The target is a LytTR family transcriptional regulator from Bacteroidota, possibly a single domain of it.

Target sequence: MLADILYIVGLKDYVVIHTQQQKLITAMNLKTIHQKIDLDTFLRVSKSYIVNTNPITSFDNHTVYINENNIPMGEVYRNDFIAKYSDGILNL

Starting nanobody (the binder), numbered sequentially along the chain: QVQLQESGGGLVQAGDSLRLSCAASGRISSFKTMGWFRQAPGKEREFVAASSFTPRVRDSVKGRFTISRNNAKNTVYLQMNSLKPEDTAVYYCVASDLYTRFSGNPSSRTYYWGQGTQVTVSS

This is the structural model for those sequences.
Amino acid sequence: MLADILYIVGLKDYVVIHTQQQKLITAMNLKTIHQKIDLDTFLRVSKSYIVNTNPITSFDNHTVYINENNIPMGEVYRNDFIAKYSDGILNL
Amino acid sequence: QVQLQESGGGLVQAGDSLRLSCAASGRISSFKTMGWFRQAPGKEREFVAASSFTPRVRDSVKGRFTISRNNAKNTVYLQMNSLKPEDTAVYYCVASDLYTRFSGNPSSRTYYWGQGTQVTVSS
Repeated sequence: MLADILYIVGLKDYVVIHTQQQKLITAMNLKTIHQKIDLDTFLRVSKSYIVNTNPITSFDNHTVYINENNIPMGEVYRNDFIAKYSDGILNL
Repeated sequence: QVQLQESGGGLVQAGDSLRLSCAASGRISSFKTMGWFRQAPGKEREFVAASSFTPRVRDSVKGRFTISRNNAKNTVYLQMNSLKPEDTAVYYCVASDLYTRFSGNPSSRTYYWGQGTQVTVSS
């Protein structure tokens, strides 16, 4: 289920999908899986990471926190993330 | 060291208004999120309001309570209108150096808490 996804890590030839229960591996790149998900709750935060914004507990200018996971946020991605995520904070 | 100093609490009658203030001092001069929790006797501490990029209040007080900030003074305010006896509680200021929704875990080590100010609303 997409709702179980916490974040997605892009590696050279595949992605690792981190869910609440397990890791799933599939042969595609980060751009492709982002397009296949096609949900505005999934945001790219660096060259290597897509996060599900629903389980985010907090963030600072450099890191998104999902439970005990520290997800690095690239400077190029920061402004878009903040704009899209802060709109979602109002719609609880 | 970081200190949060609440003020503005007191005894009022139902229908009255109060404005709570919380000034932050110490080595952290700018918090990313500031807000308010409250705790009634025998109940768990509950979220009331938070302000980061935009204000957010719990649904049960929406329209009556308003949160605002003065970043130059590192101060957060809670305007409480149309007070009801069920609003009686100790109100705690909370701050974080992270952007956060202040989840239901008030004991996170990244949160700074004030001492609390009593608000009592008589019928």

All structures and outcomes below reflect a computer model's assessment of the interface, and none was measured in the laboratory.

## Trial 1

T54V/L98R/Y111F changed CDR2 and CDR3 of the starting design, which could not be placed reliably on the target, so the original residues had no assignable contacts. Predicted affinity increased greatly, and this variant became the best design so far. Binder Arg98 hydrogen-bonded to target Ser58 and lay against Ser58 and Tyr65, Val54 grazed target Ser86, and Phe111 made no consistent contact. Arginine's long, polar-tipped side chain plausibly suited these hydroxyl-bearing strand residues, although its contribution was not isolated.

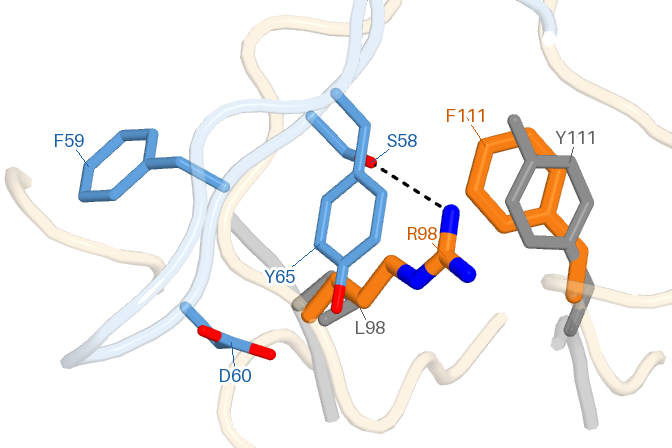
L98R and Y111F with target Ser58, Phe59, Asp60 and Tyr65, with old side chains in gray, new ones in orange and target residues in blue. Only one of the repeated predictions is pictured each time, with dashes for its possible hydrogen bonds; the text follows the consensus of the predictions, so the two can differ.

## Trial 2

K32L replaced a CDR1 lysine that rested against target Asp60. Predicted binding was essentially unchanged, and the substitution was not kept. Leucine also contacted Asp60, while binder Thr100 lost its packing against target Ser58. Despite the neighboring acid, a positive charge here appeared to matter little.

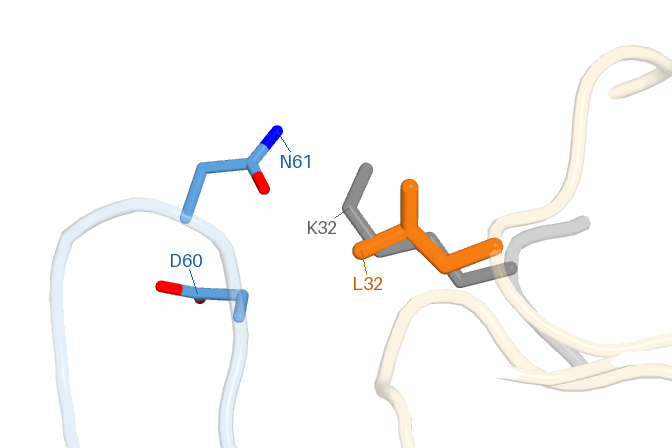
K32L with target Asp60 and Asn61.

## Trial 3

V54I/Y99N/R101S altered three binder positions. Val54 skimmed target Ser86, Tyr99 lay against target Phe59 and shared a backbone hydrogen bond with it, and Arg101 contacted target Tyr85 and Ile89 while hydrogen-bonding to the Tyr85 backbone. The variant was predicted to bind much more weakly. No dependable arrangement emerged, perhaps because shortening both CDR3 side chains removed packing against strand and helix at once.

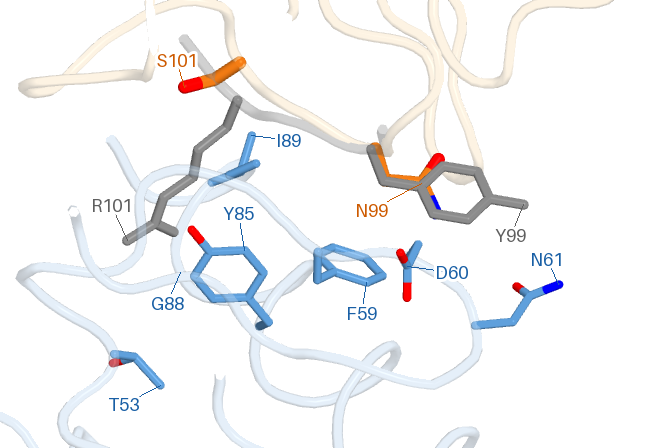
R101S and Y99N, overlaid on the earlier design's pose, near target Phe59, Tyr85 and Ile89.

## Trial 4

R98F put an aromatic ring in place of the CDR3 arginine that contacted target Ser58 and Tyr65. Predicted affinity fell sharply, and the binder's placement became uncertain. A phenyl ring cannot reproduce the hydrogen bond to Ser58, which may explain the loss.

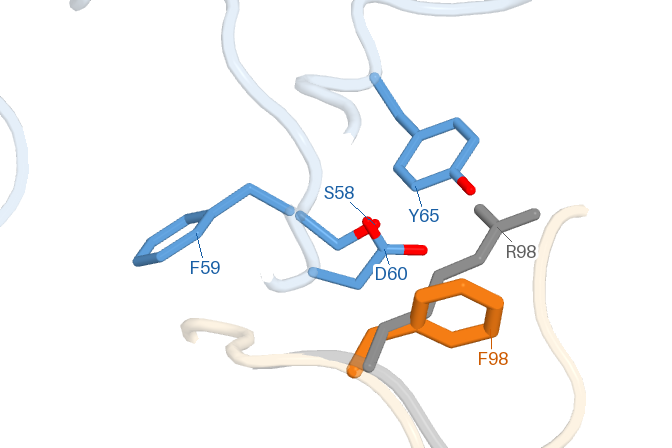
R98F with target Ser58, Phe59, Asp60 and Tyr65.

## Trial 5

Y99L/R101V introduced aliphatic side chains at the CDR3 positions facing target Phe59 (binder Tyr99) and target Tyr85 and Ile89 (binder Arg101). Predicted binding was greatly reduced. The complex had no well-defined geometry, suggesting that hydrophobicity could not make up for the lost ring, the arginine's reach, or both.

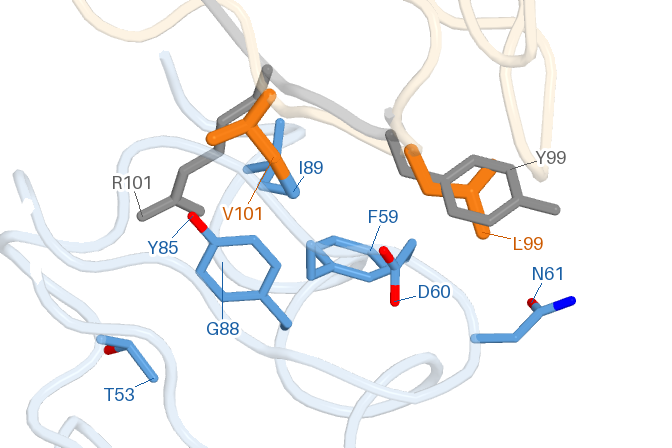
R101V and Y99L near target Phe59, Tyr85 and Ile89.

## Trial 6

F53Y added a hydroxyl to the CDR2 ring nestled among target Phe59, Tyr85, Ser86 and Ile89. Predicted affinity was much lower. The tyrosine gave up these contacts and met target Ile82 instead. This largely nonpolar site probably accommodated a hydroxyl at the ring's tip poorly, since burying one without a partner is costly.

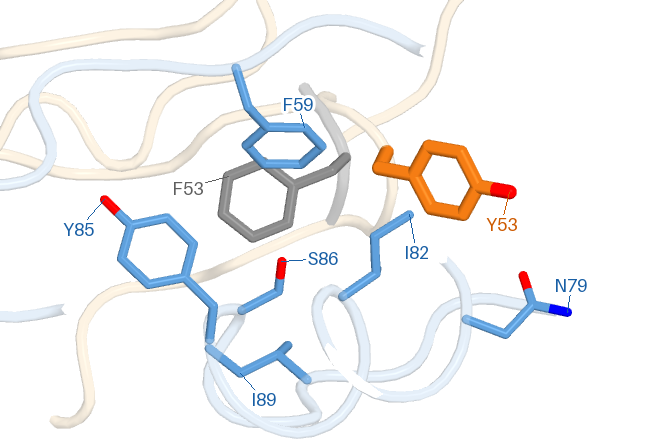
F53Y with target Phe59, Ile82, Tyr85, Ser86 and Ile89.

## Trial 7

Y99F/R101K made conservative changes to the CDR3 tyrosine beside target Phe59 and the arginine beside target Tyr85 and Ile89. Predicted affinity decreased. Phe99 preserved the packing and backbone bond with Phe59, and binder Val54 gained contact with target Leu90, but Lys101 retained only Ile89. Losing Tyr85 may have contributed, although the missing hydroxyl at position 99 could not be excluded.

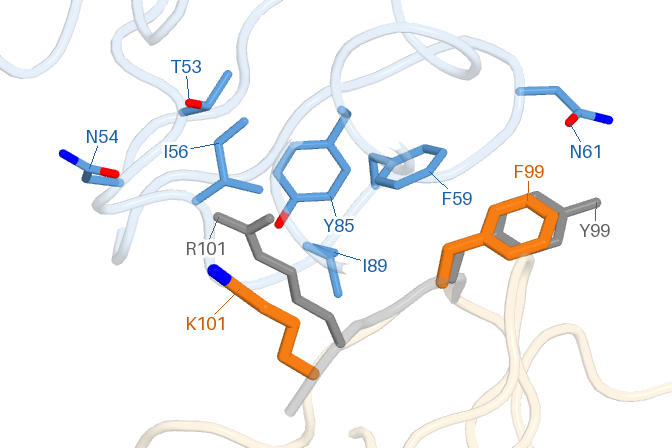
R101K and Y99F near target Phe59, Tyr85 and Ile89.

## Trial 8

S96T/R98L/R101G changed binder Ser96, which had no consistent target contact, together with the arginines engaging target Ser58 and Tyr65 (Arg98) and target Tyr85 and Ile89 (Arg101). This variant was predicted to bind more weakly, and its pose shifted. Leu98 contacted target Ser58, Asp60 and Tyr65 without a hydrogen bond, Gly101 brushed Thr57 and Leu92, and Thr96 remained uninvolved.

Binder Ser52 and Arg109 formed hydrogen bonds to target Tyr85 and Tyr65, respectively, and binder Tyr99 reached Tyr85. These gains apparently did not offset the loss of the arginines and the separation of binder Phe53 from target Phe59 and Ile89, and of binder Arg56 from Ile89.

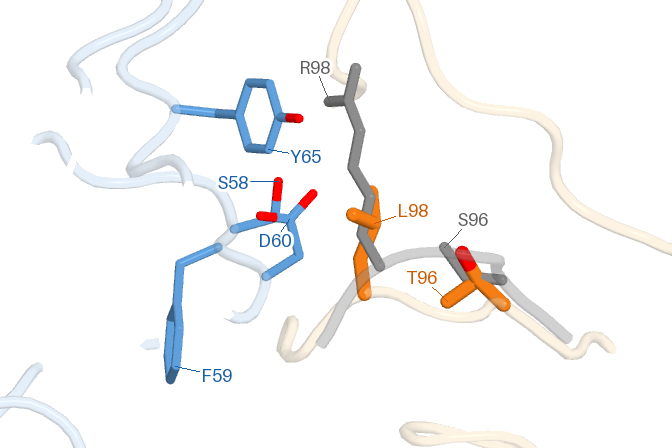
R98L and S96T with target Ser58, Phe59, Asp60 and Tyr65.

## Trial 9

R98M exchanged the binder arginine at target Ser58 and Tyr65 for a flexible, uncharged side chain. A large decrease in predicted affinity followed, with no credible binding mode. Length and flexibility seemed insufficient without the guanidinium group.

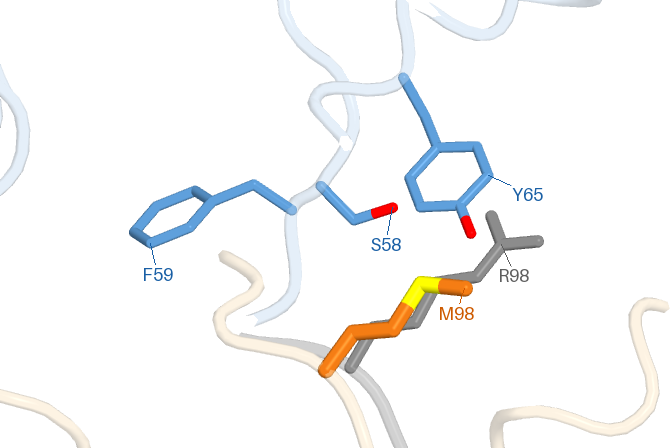
R98M with target Ser58, Phe59 and Tyr65.

## Trial 10

D59F/T100L/S103Y enlarged three polar binder residues. Asp59 in CDR2 lightly touched target Leu92. In CDR3, Thr100 hydrogen-bonded to the target Thr57 backbone and lay against Ser58, while Ser103 grazed target Ile56, Thr57 and Tyr85. Predicted binding was strongly reduced, and the binder could not be positioned reliably. Crowding or loss of the threonine's hydrogen bond could have been responsible.

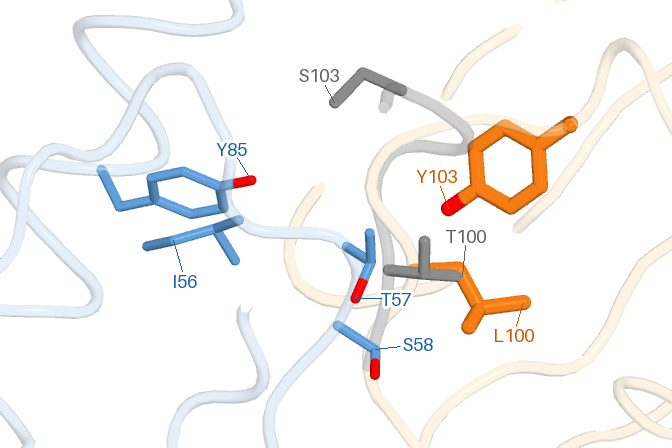
T100L and S103Y with target Ile56, Thr57, Ser58 and Tyr85.

## Trial 11

Y99R/T100G/R101Y rewrote the CDR3 segment contacting target Phe59, Thr57, Ser58, Tyr85 and Ile89. Predicted affinity dropped steeply, leaving no settled complex. The ring and the charge traded places while glycine added flexibility, so the segment may no longer have fitted the target strand.

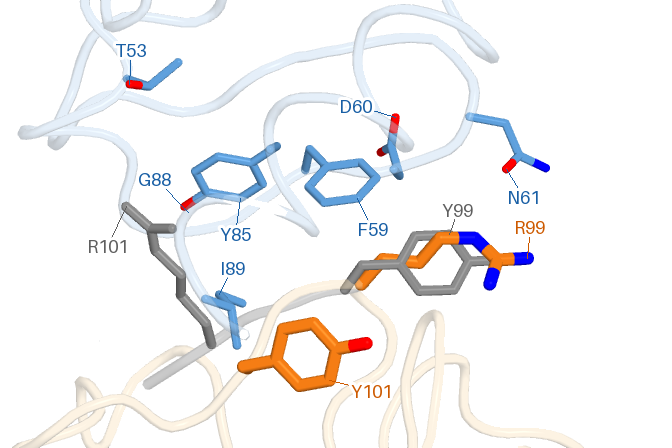
R101Y and Y99R, overlaid on the earlier design's pose, near target Phe59, Tyr85 and Ile89.

## Trial 12

R98I placed a branched, nonpolar residue where the binder's arginine met target Ser58 and Tyr65. The variant was predicted to bind far more weakly and lacked a trustworthy pose. Like phenylalanine and methionine, isoleucine could not supply the arginine's hydrogen bond, again pointing to a preference for that polar group.

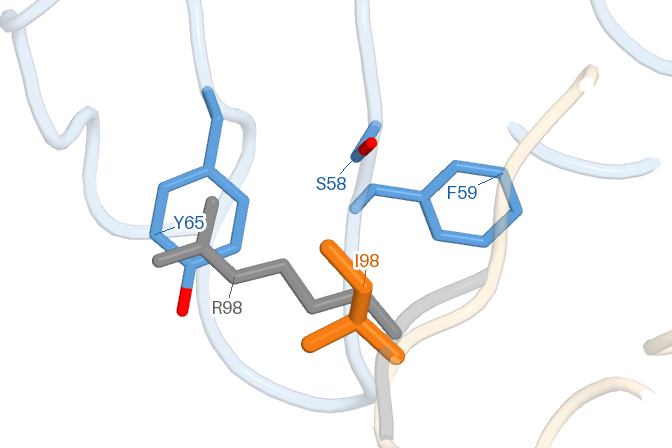
R98I with target Ser58, Phe59 and Tyr65.

## Trial 13

R56I/R98K/S103W replaced binder Arg56, which leaned on target Ile89 from CDR2, Arg98 at target Ser58 and Tyr65, and Ser103, which brushed target Ile56, Thr57 and Tyr85. Predicted affinity was far lower, and the interface was unresolved. Retaining a positive charge at position 98 was not enough in this combination, but the bulky Trp103 or Ile56 of the binder could also have been responsible.

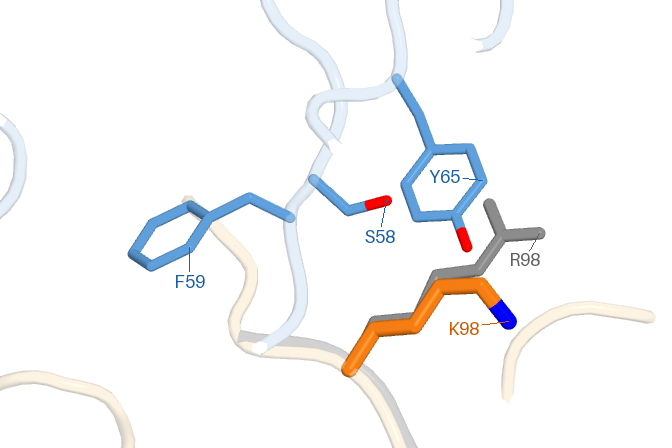
R98K with target Ser58, Phe59 and Tyr65.

## Trial 14

F53W/S103N enlarged the binder ring among target Phe59, Tyr85, Ser86 and Ile89, and the serine near target Ile56, Thr57 and Tyr85. Predicted binding stayed about the same, so neither substitution was retained. Trp53 kept the packing against Phe59, Tyr85 and Ile89 and hydrogen-bonded to Ser86, while Asn103 hydrogen-bonded to the target Ile56 backbone. The site seemed to accept a larger ring whose polar group found a partner, although the added bonds brought no net benefit.

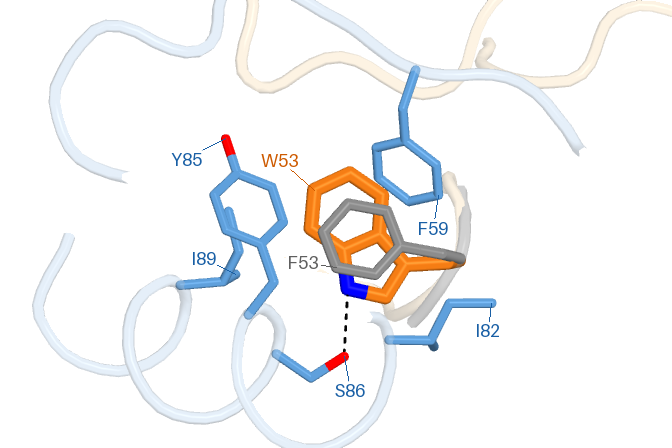
F53W with target Phe59, Ile82, Tyr85, Ser86 and Ile89.

## Trial 15

F53L/R101S shortened two binder side chains that shared target Tyr85 and Ile89, with Phe53 also reaching Phe59 and Ser86. Predicted affinity decreased. In a shifted pose, Leu53 retained only Tyr85, Ser101 met target Leu92, and binder Arg56 left Ile89. The smaller pair probably covered the helix less effectively.

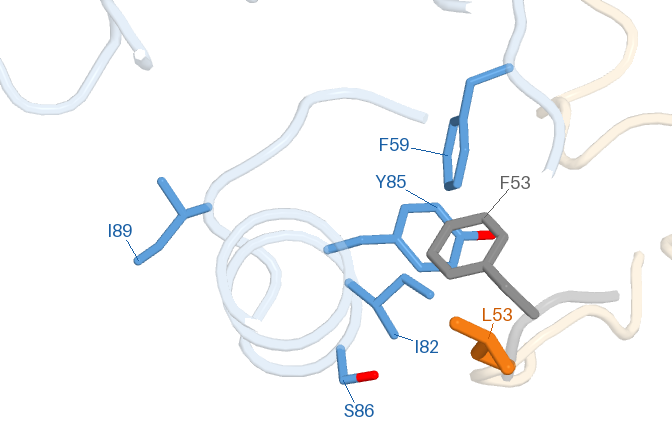
F53L with target Phe59, Ile82, Tyr85, Ser86 and Ile89.

## Trial 16

F53Q/G104F removed the binder ring lodged against target Phe59, Tyr85, Ser86 and Ile89, and added one at CDR3 Gly104, which lightly touched target Thr57. Predicted binding was much weaker, with no convincing placement. Glutamine was probably a poor match for the nonpolar site, though replacing glycine could also have distorted the loop.

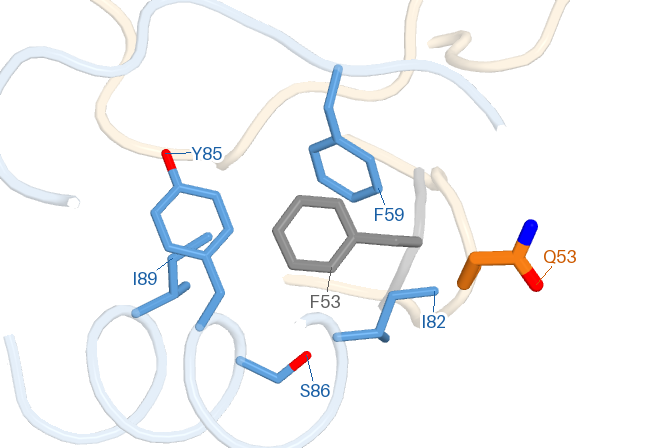
F53Q, overlaid on the earlier design's pose, near target Phe59, Tyr85, Ser86 and Ile89.

## Trial 17

R56L replaced the CDR2 arginine resting against target Ile89. Predicted affinity increased, making this the best design so far. Leu56 only grazed Ile89, but binder Val54 gained packing against target Leu90, while binder Arg101 lost its packing and hydrogen bond with Tyr85. Removing a charge beside the hydrophobic Ile89 and Leu90 may have helped, although the contacts did not fully explain the gain.

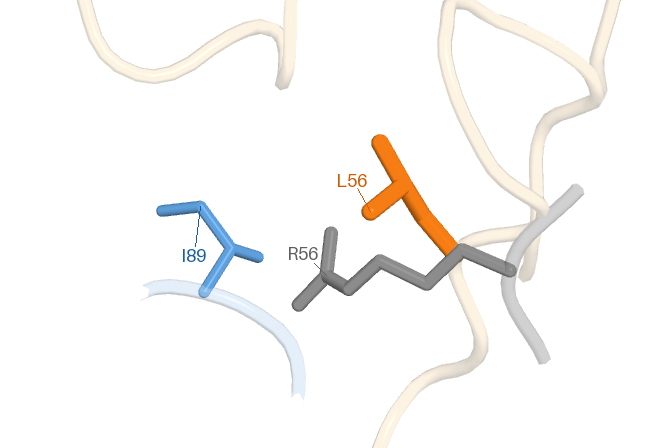
R56L with target Ile89.

## Trial 18

P55T/S107N changed a CDR2 proline in slight contact with target Leu90 and a CDR3 serine with no consistent contact. The variant was predicted to bind more tightly and became the best design so far. Thr55 still only skimmed Leu90, and Asn107 remained uninvolved. The contacts offered no explanation, though an effect on loop conformation was possible.

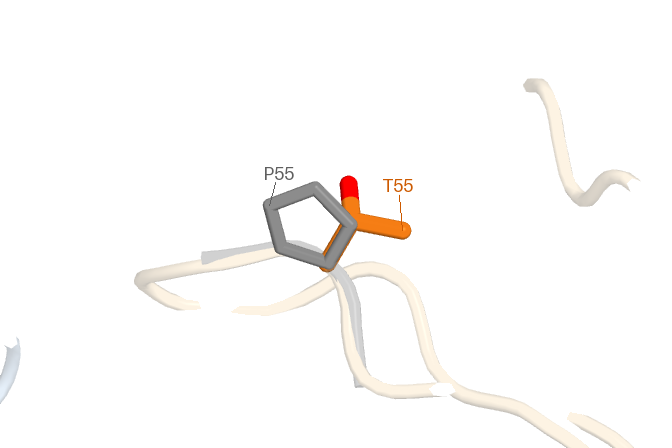
P55T, with no target residue close enough to be drawn.

## Trial 19

V54T restored the original CDR2 threonine in place of the valine lying against target Ser86 and Leu90. Predicted affinity was about level, and valine was retained. Thr54 kept Ser86 but lost Leu90, while binder Ser103 gained a hydrogen bond to the target Ile56 backbone. Either small, branched side chain appeared acceptable here.

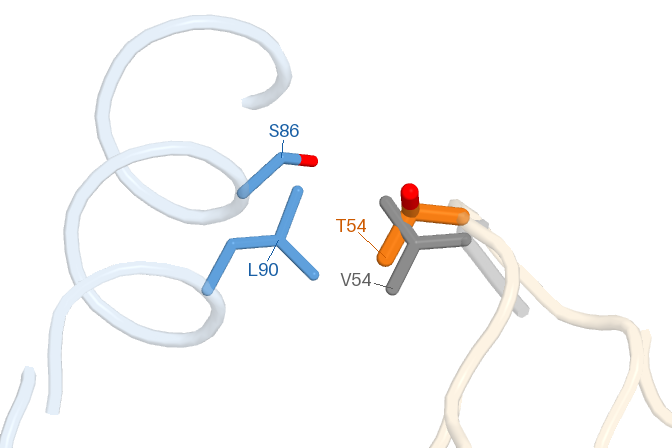
V54T with target Ser86 and Leu90.

## Final design and target preferences

The best design overall came from trial 18 and carried T54V/P55T/R56L/L98R/S107N/Y111F. Its predicted affinity was far higher than that of the starting design, and its interface was modelled with moderate confidence.

Final sequence: QVQLQESGGGLVQAGDSLRLSCAASGRISSFKTMGWFRQAPGKEREFVAASSFVTLVRDSVKGRFTISRNNAKNTVYLQMNSLKPEDTAVYYCVASDRYTRFSGNPNSRTFYWGQGTQVTVSS

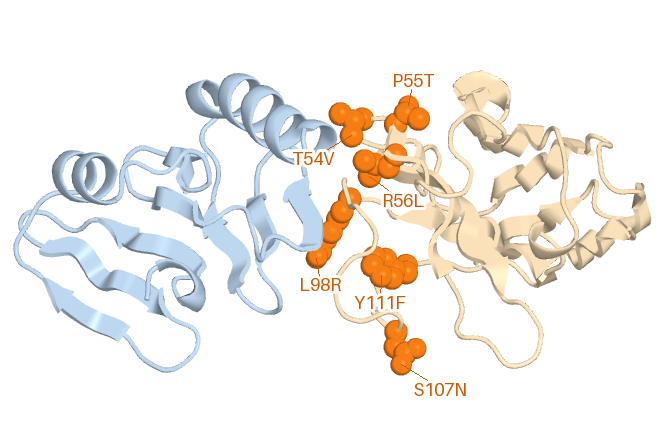
The final complex, with the target in pale blue, the binder in pale orange and side chains that differ from the start as orange spheres.

Along the target strands, the predictions favored the binder's Arg98-Tyr99-Thr100-Arg101 segment. Arg98 hydrogen-bonded to Ser58 and lay against Tyr65, Tyr99 paired its backbone with Phe59 and rested against it, and Thr100 contacted Ser58 and bonded to the Thr57 backbone. Arg101 extended to the helix, contacting Ile89 and, in the final model, hydrogen-bonding to Tyr85. Support was strongest for arginine at position 98, since positions 99 to 101 were changed only in combinations.

On the helical side, the predictions favored phenylalanine at binder position 53, among target Phe59, Tyr85, Ser86 and Ile89, with tryptophan tolerated alongside S103N. They also favored a small, branched residue at position 54 beside Ser86, and leucine over arginine at position 56. They disfavored nonpolar residues at position 98, tyrosine at position 53, and combinations that removed the ring at 53, disrupted positions 99 to 101, or placed large aromatic residues at 103 or 104.